# Fitting a helical minibinder to a putative Burkholderiales transcriptional regulator

The chemical problem at this site is covering greasy helical surfaces while accommodating the polar and charged groups along their edges. The target is a putative transcriptional regulator from Burkholderiales, possibly just one domain of it, and the binder has 83 residues. Every structure and binding effect described here is computed, not measured.

Target sequence: MNKRNLFSEMMEGFDALQAEREGKLTLKRTSLEHRPMPRLSAEEVANIRRKLNVSQQVFARQLRIEARTIANWEQGISRPNAQASILLKLVECYPELLDKIGKL

Starting binder: HSELIREFKKAFIDLFKKIKDGEASEEDFKLLGKKLKKIQDYSPELAYYLLELTVEAIPEISSDDSEVLLRLAKMIQDFAVNQ

Folding the sequences together gives this model.
Amino acid sequence: MNKRNLFSEMMEGFDALQAEREGKLTLKRTSLEHRPMPRLSAEEVANIRRKLNVSQQVFARQLRIEARTIANWEQGISRPNAQASILLKLVECYPELLDKIGKL
Amino acid sequence: HSELIREFKKAFIDLFKKIKDGEASEEDFKLLGKKLKKIQDYSPELAYYLLELTVEAIPEISSDDSEVLLRLAKMIQDFAVNQ
């Protein structure tokens, strides 16, 4: 959210989640549940990899993901979970991370 | 359960301040990841939400700091592997 302070939004989110546990959050949980989930489609995964200009095998190696898993995502056999989708989005925004993650 | 959320919030605030001060360490990221994994055992949906917020917030204050971004990426990678 470039037009809002992301830190402030995050603090509101934490407070809302704590209120949910205390029984006050039904309305806020509903609002949070309408937020887009970061689950990439097969086409989005392939587009990110091609934008980074790497093969499926290199992509898998650098991310420490099985190459079959990358292939399955791009074929639509399975979808990346939210955590994997978030990682791919970060690497898309900051391509230099791909090589650095691989060298870990 | 509200204790888990409070623990995550504290770890995040501490890490965020250390990033702004140039003092964040790999151990700070590992702590945040550990708290997130505990939340995942309770509610994967909540863990996804908190992870997404973290990944959106930290680069806003550190997009030019490749070491911070790398530690963030490592934290995400470790989280996904342990699902």

Initially, binder helix 1 lies against target F7, M10, M11 and F14, while helices 3 and 4 cover a stretch from target A82 to L104. Each variant is compared with the parent sequence, meaning the best design so far. Mutated positions always belong to the binder.

## Around the target's N-terminal helix

The first variant changes E to D at position 60 and Q to N at position 83, and predicted binding is about the same. Both side chains lose a methylene. Binder E60 packs on target L6, whereas D60 only grazes target K3 and L6, and the binder's last residue loses its faint touch on target N81. Neither contact seems essential.

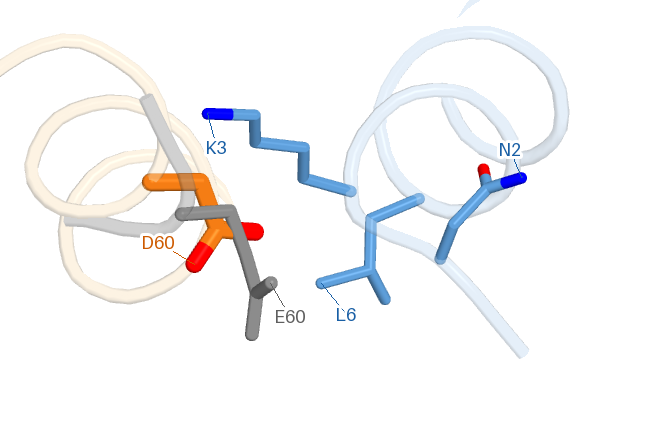
E to D at position 60 near target N2, K3 and L6, with the old side chain gray, the new one orange and target residues blue. In every panel, a dashed line is a polar contact in that particular model; the description keeps to bonds found in a majority of the models.

Changing I to Y at position 13 and E to D at position 45 makes no real difference in silico. The tyrosine rests on target F7 where isoleucine rested on target M11, trading one nonpolar neighbor for another. Neither acid at position 45 holds a steady contact.

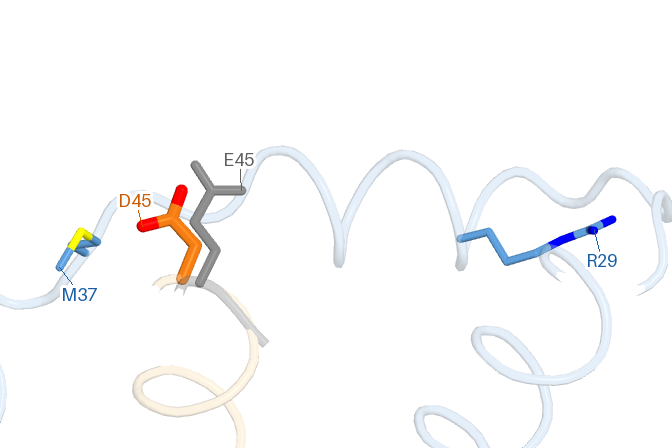
E to D at position 45, with target R29 and M37.

R to Y at position 6, with L to V at position 53, also leaves predicted binding level. Position 6 only brushes target Q18 in either form. The smaller valine still reaches target M10, preserving that hydrophobic contact.

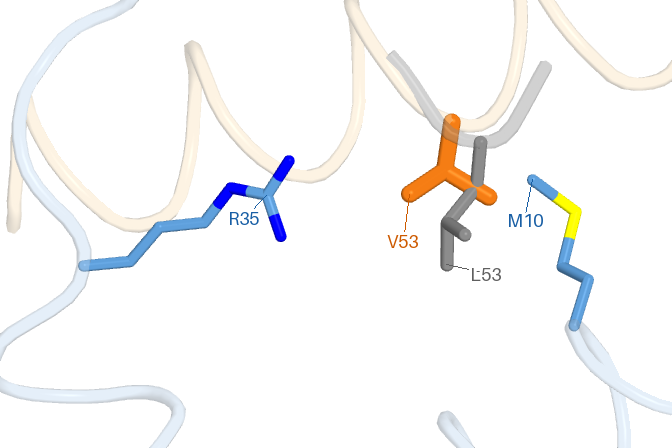
L to V at position 53, with target M10 and R35.

Pairing R to H at position 6 with L to F at position 72 is predicted to diminish binding. The complex can no longer be modelled with confidence, so the new contacts are unknown. Binder L72 packs on target L90 in the parent, and a rigid ring might crowd that spot, but the histidine cannot be cleared of blame.

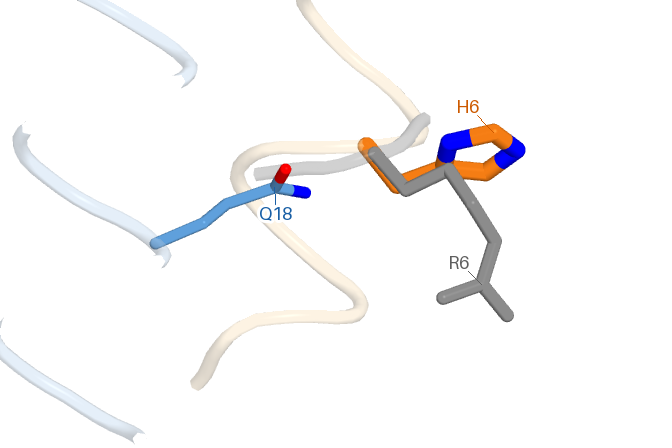
R to H at position 6, with target Q18.

The next variant, F to Y at position 16 plus E to D at position 60, ties with the parent in silico. Tyrosine keeps the aromatic packing on target F7, apparently with room for its hydroxyl. This time the aspartate settles against target K3 instead of L6.

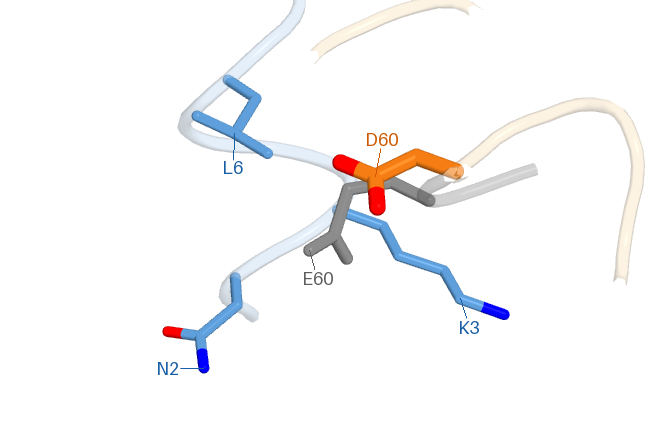
E to D at position 60, with target N2, K3 and L6.

## The Q83 region and the binder's flanks

Y to D at position 48, together with K to V at position 74, is predicted to boost binding. Binder Y48 lies across target M37, A82 and Q83. The aspartate gives up M37, stays against A82 and hydrogen-bonds to Q83, whose amide is a natural partner for a carboxylate. Valine keeps the lysine's contact with target L104 without carrying a charge. Either change could explain the gain, and both enter the parent sequence.

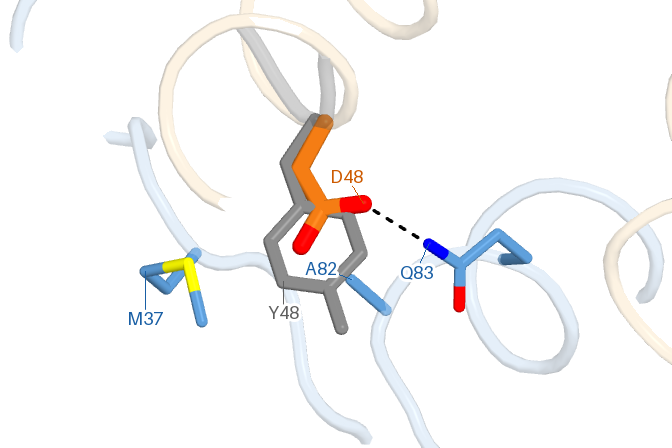
Y to D at position 48, with target M37, A82 and Q83 and the old binder laid onto the new pose.

A variant with I to P at position 5 and I to Q at position 61 underperforms this parent in silico. Neither position contacts the target steadily before or after, yet the binder shifts, bringing its L4 onto target F14 and taking its P59 off target Y94. The cause may be internal, since proline disrupts helical hydrogen bonding and glutamine replaces a hydrophobe that could support the fold.

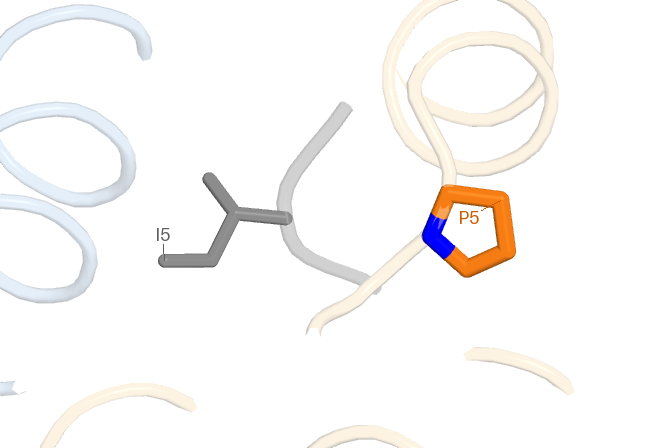
I to P at position 5, with the old binder laid onto the new pose and no target residue near enough to draw.

With Q to H at position 40 and I to L at position 76, predicted binding is weaker. Position 40 still just skims target Q83, and leucine packs on target I86 and L87 as isoleucine does. The contacts do not explain the loss, though the different branching might fit less well.

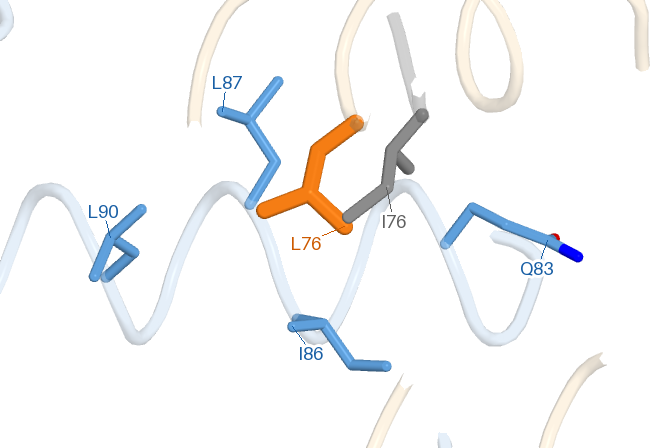
I to L at position 76, with target Q83, I86, L87 and L90.

E to S at position 56 and E to N at position 60 together bring a predicted loss. Neither glutamate has a steady partner in this parent, whereas the serine meets target L6 and the asparagine meets target K3. More contact is thus no guarantee of improvement. Removing negative charge might matter, as the earlier aspartates at position 60 kept it and were tolerated.

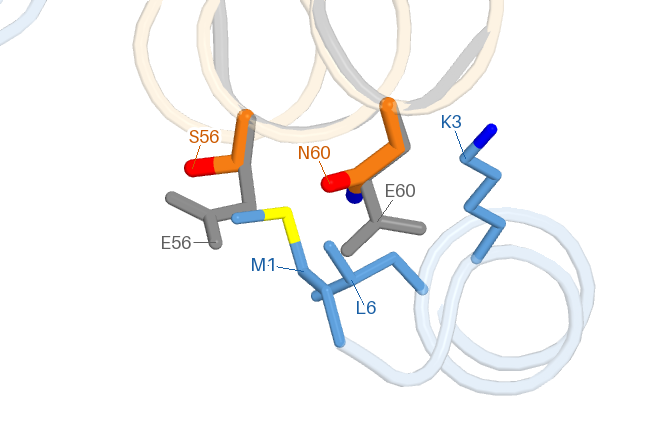
E to N at position 60 and E to S at position 56, with target M1, K3 and L6 and the old binder laid onto the new pose.

Replacing F with M at position 12 and L with A at position 46 is predicted to be neutral. The flexible methionine keeps target F14 and adds M10, while the alanine sits against target L17, where leucine has no steady contact. Binder R6 also gains a salt bridge to target E22, to no net benefit.

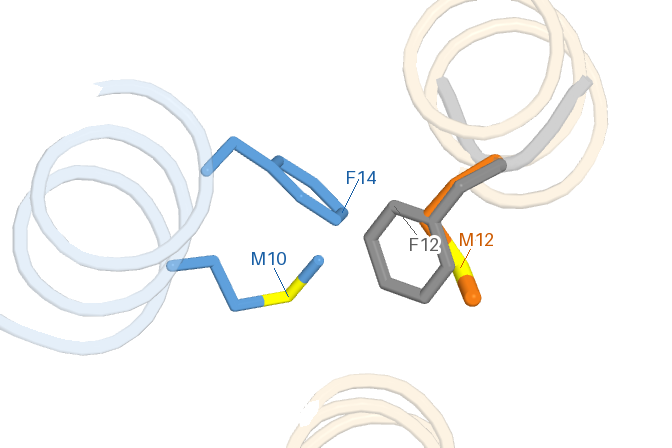
F to M at position 12, with target M10 and F14 and the old binder laid onto the new pose.

Introducing I to R at position 61 and A to L at position 80 is expected to hurt badly. No reliable pose emerges. In the parent, binder A80 sits against target Q83 and A84, where leucine may simply not fit. However, both variants that make position 61 polar fare worse, so damage to the binder's fold is also plausible.

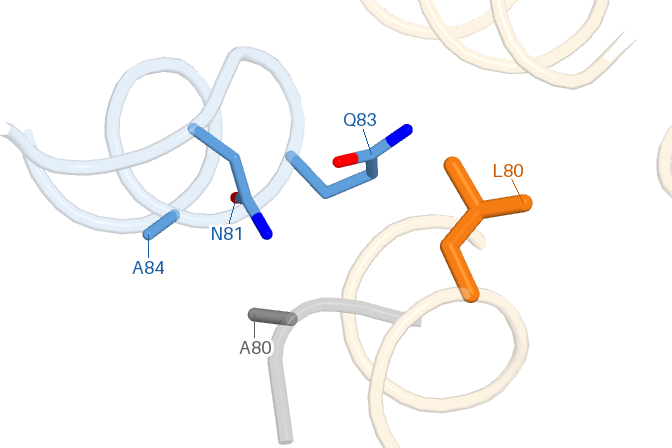
A to L at position 80, with target N81, Q83 and A84 and the variant laid onto the parent's pose.

Predicted binding holds steady for I to V at position 5 with Q to E at position 77. Valine picks up target F14. Binder Q77 hydrogen-bonds to the backbone of target L63, and glutamate, lacking the amide donor, forms a salt bridge with target R64 instead while staying on target L87. One polar interaction appears to substitute for the other.

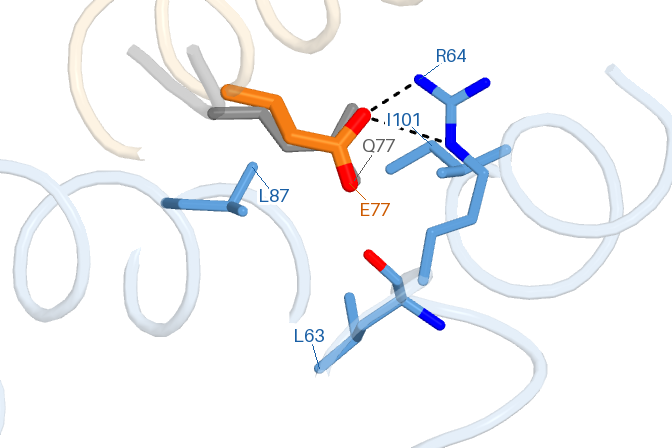
Q to E at position 77, with target L63, R64, L87 and I101.

## The loop around R35 and the neighboring helices

The variant carrying Y to R at position 49 and F to L at position 79 outperforms the parent in silico. Tyrosine only glances off target P36, but arginine, with its long reach and hydrogen-bond donors, packs on target R35 and bonds to its backbone. Leucine retains the contact with target Q83. Elsewhere, binder E56 forms a salt bridge with target R35, and binder D64 packs on and hydrogen-bonds to target Y94. These additions may underlie the gain, although neither mutation is tested alone. Both are carried forward.

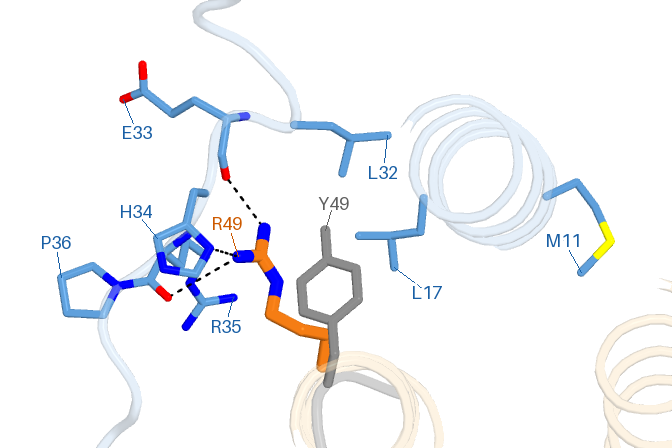
Y to R at position 49, with target residues including L32, H34, R35 and P36.

D to E at position 21 plus E to L at position 52 yields no predicted change. Position 21 stays out of steady contact. Leucine packs on target M37, P38 and I86, which glutamate only brushes, but binder D64 lets go of target Y94 and binder R49 moves its packing from target R35 to M37. The gains and losses may cancel.

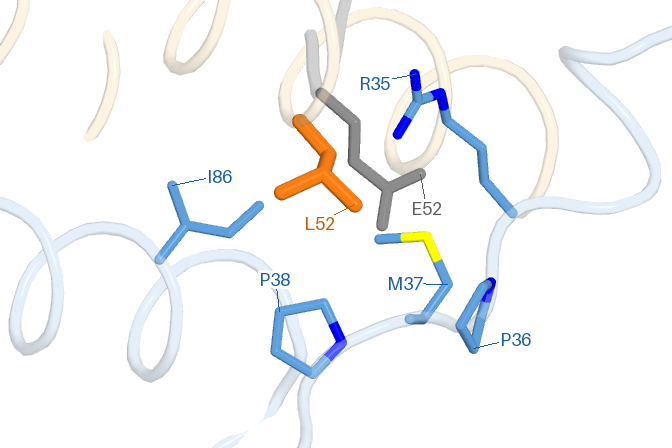
E to L at position 52, with target R35, P36, M37, P38 and I86.

Mutating K to A at position 9 and F to I at position 16 is expected neither to help nor to hurt. Alanine lies against target M11 and F14 but cannot keep the lysine's salt bridge to target D15, and isoleucine loses the ring's contact with target F7. Binder E56 also drops its bridge to target R35. These interactions appear dispensable here.

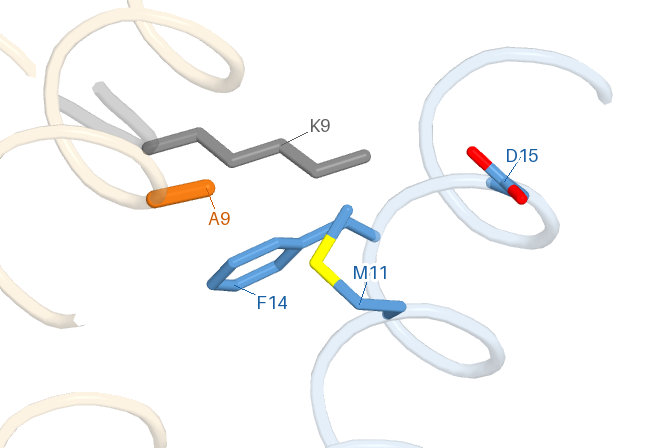
K to A at position 9, with target M11, F14 and D15.

S to E at position 43, alongside E to Q at position 45, matches the parent in silico. Both positions gain partners, the glutamate forming a salt bridge with target R21 and the glutamine packing on target H34. Meanwhile target R35 loses its packing with binder R49 and its bridge to binder E56, perhaps offsetting the additions.

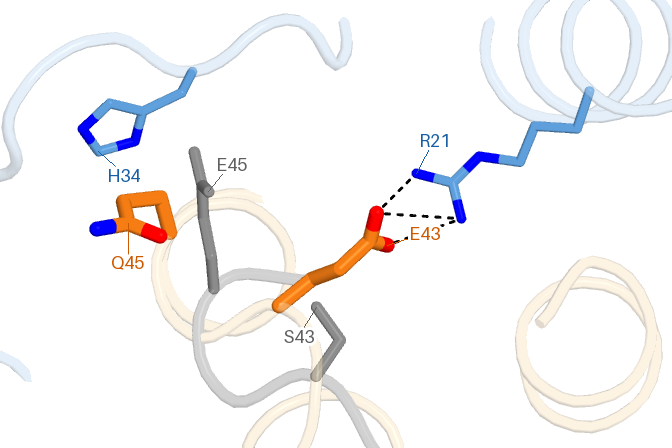
E to Q at position 45 and S to E at position 43, with target R21 and H34.

Combining R to M at position 71 with I to V at position 76 gives a predicted gain, and both mutations are kept. Position 71 has no steady target contact either way, so any effect there is probably indirect. Isoleucine touches target Q83 and L87 in this parent, while valine sits on target I86 and L87. Given the earlier leucine result, a compact, beta-branched residue may fit best, though both comparisons include a second mutation.

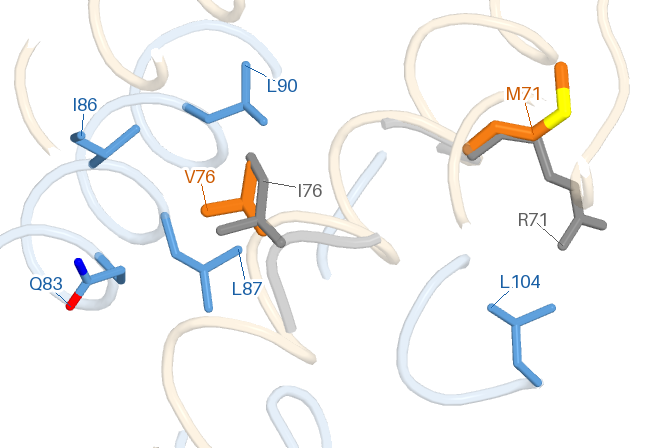
I to V at position 76 and R to M at position 71, with target Q83, I86, L87, L90 and L104.

## The whole interface

That last variant is the best overall, carrying D48, R49, M71, V74, V76 and L79. Its predicted binding is far stronger than the starting binder's, and its interface is modelled with confidence.

Final binder: HSELIREFKKAFIDLFKKIKDGEASEEDFKLLGKKLKKIQDYSPELADRLLELTVEAIPEISSDDSEVLLMLAVMVQDLAVNQ

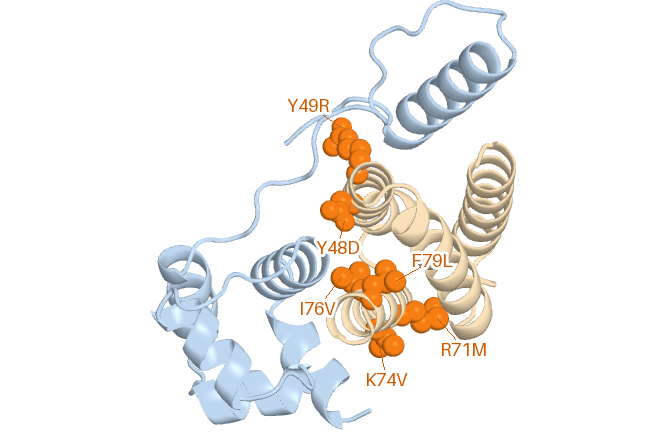
The final complex, with the target pale blue, the binder pale orange and side chains that differ from the start as orange spheres.

The predictions favor hydrophobic coverage of both helical surfaces. Binder F8, F12, I13, L50 and L53 cover target F7, M10, M11 and F14, with some freedom in side-chain size. Binder L51, V55, L69, L70, L72, A73 and V76 supply aliphatic packing from target I86 to L104, and the small A80 fits beside target Q83 and A84.

At the edges, the models favor hydrogen-bonding side chains: binder D48 for target Q83, binder D64 for target Y94, and Q or E at position 77 for target L63 or R64. Binder R49 suits the target loop's backbone, bonding to S31 in the final model. Added peripheral salt bridges do not reliably bring a predicted gain.

The changes to avoid, each seen only alongside another mutation, are proline at position 5, polar residues at 61, phenylalanine at 72, leucine at 76 or 80, and neutralizing both acids at 56 and 60.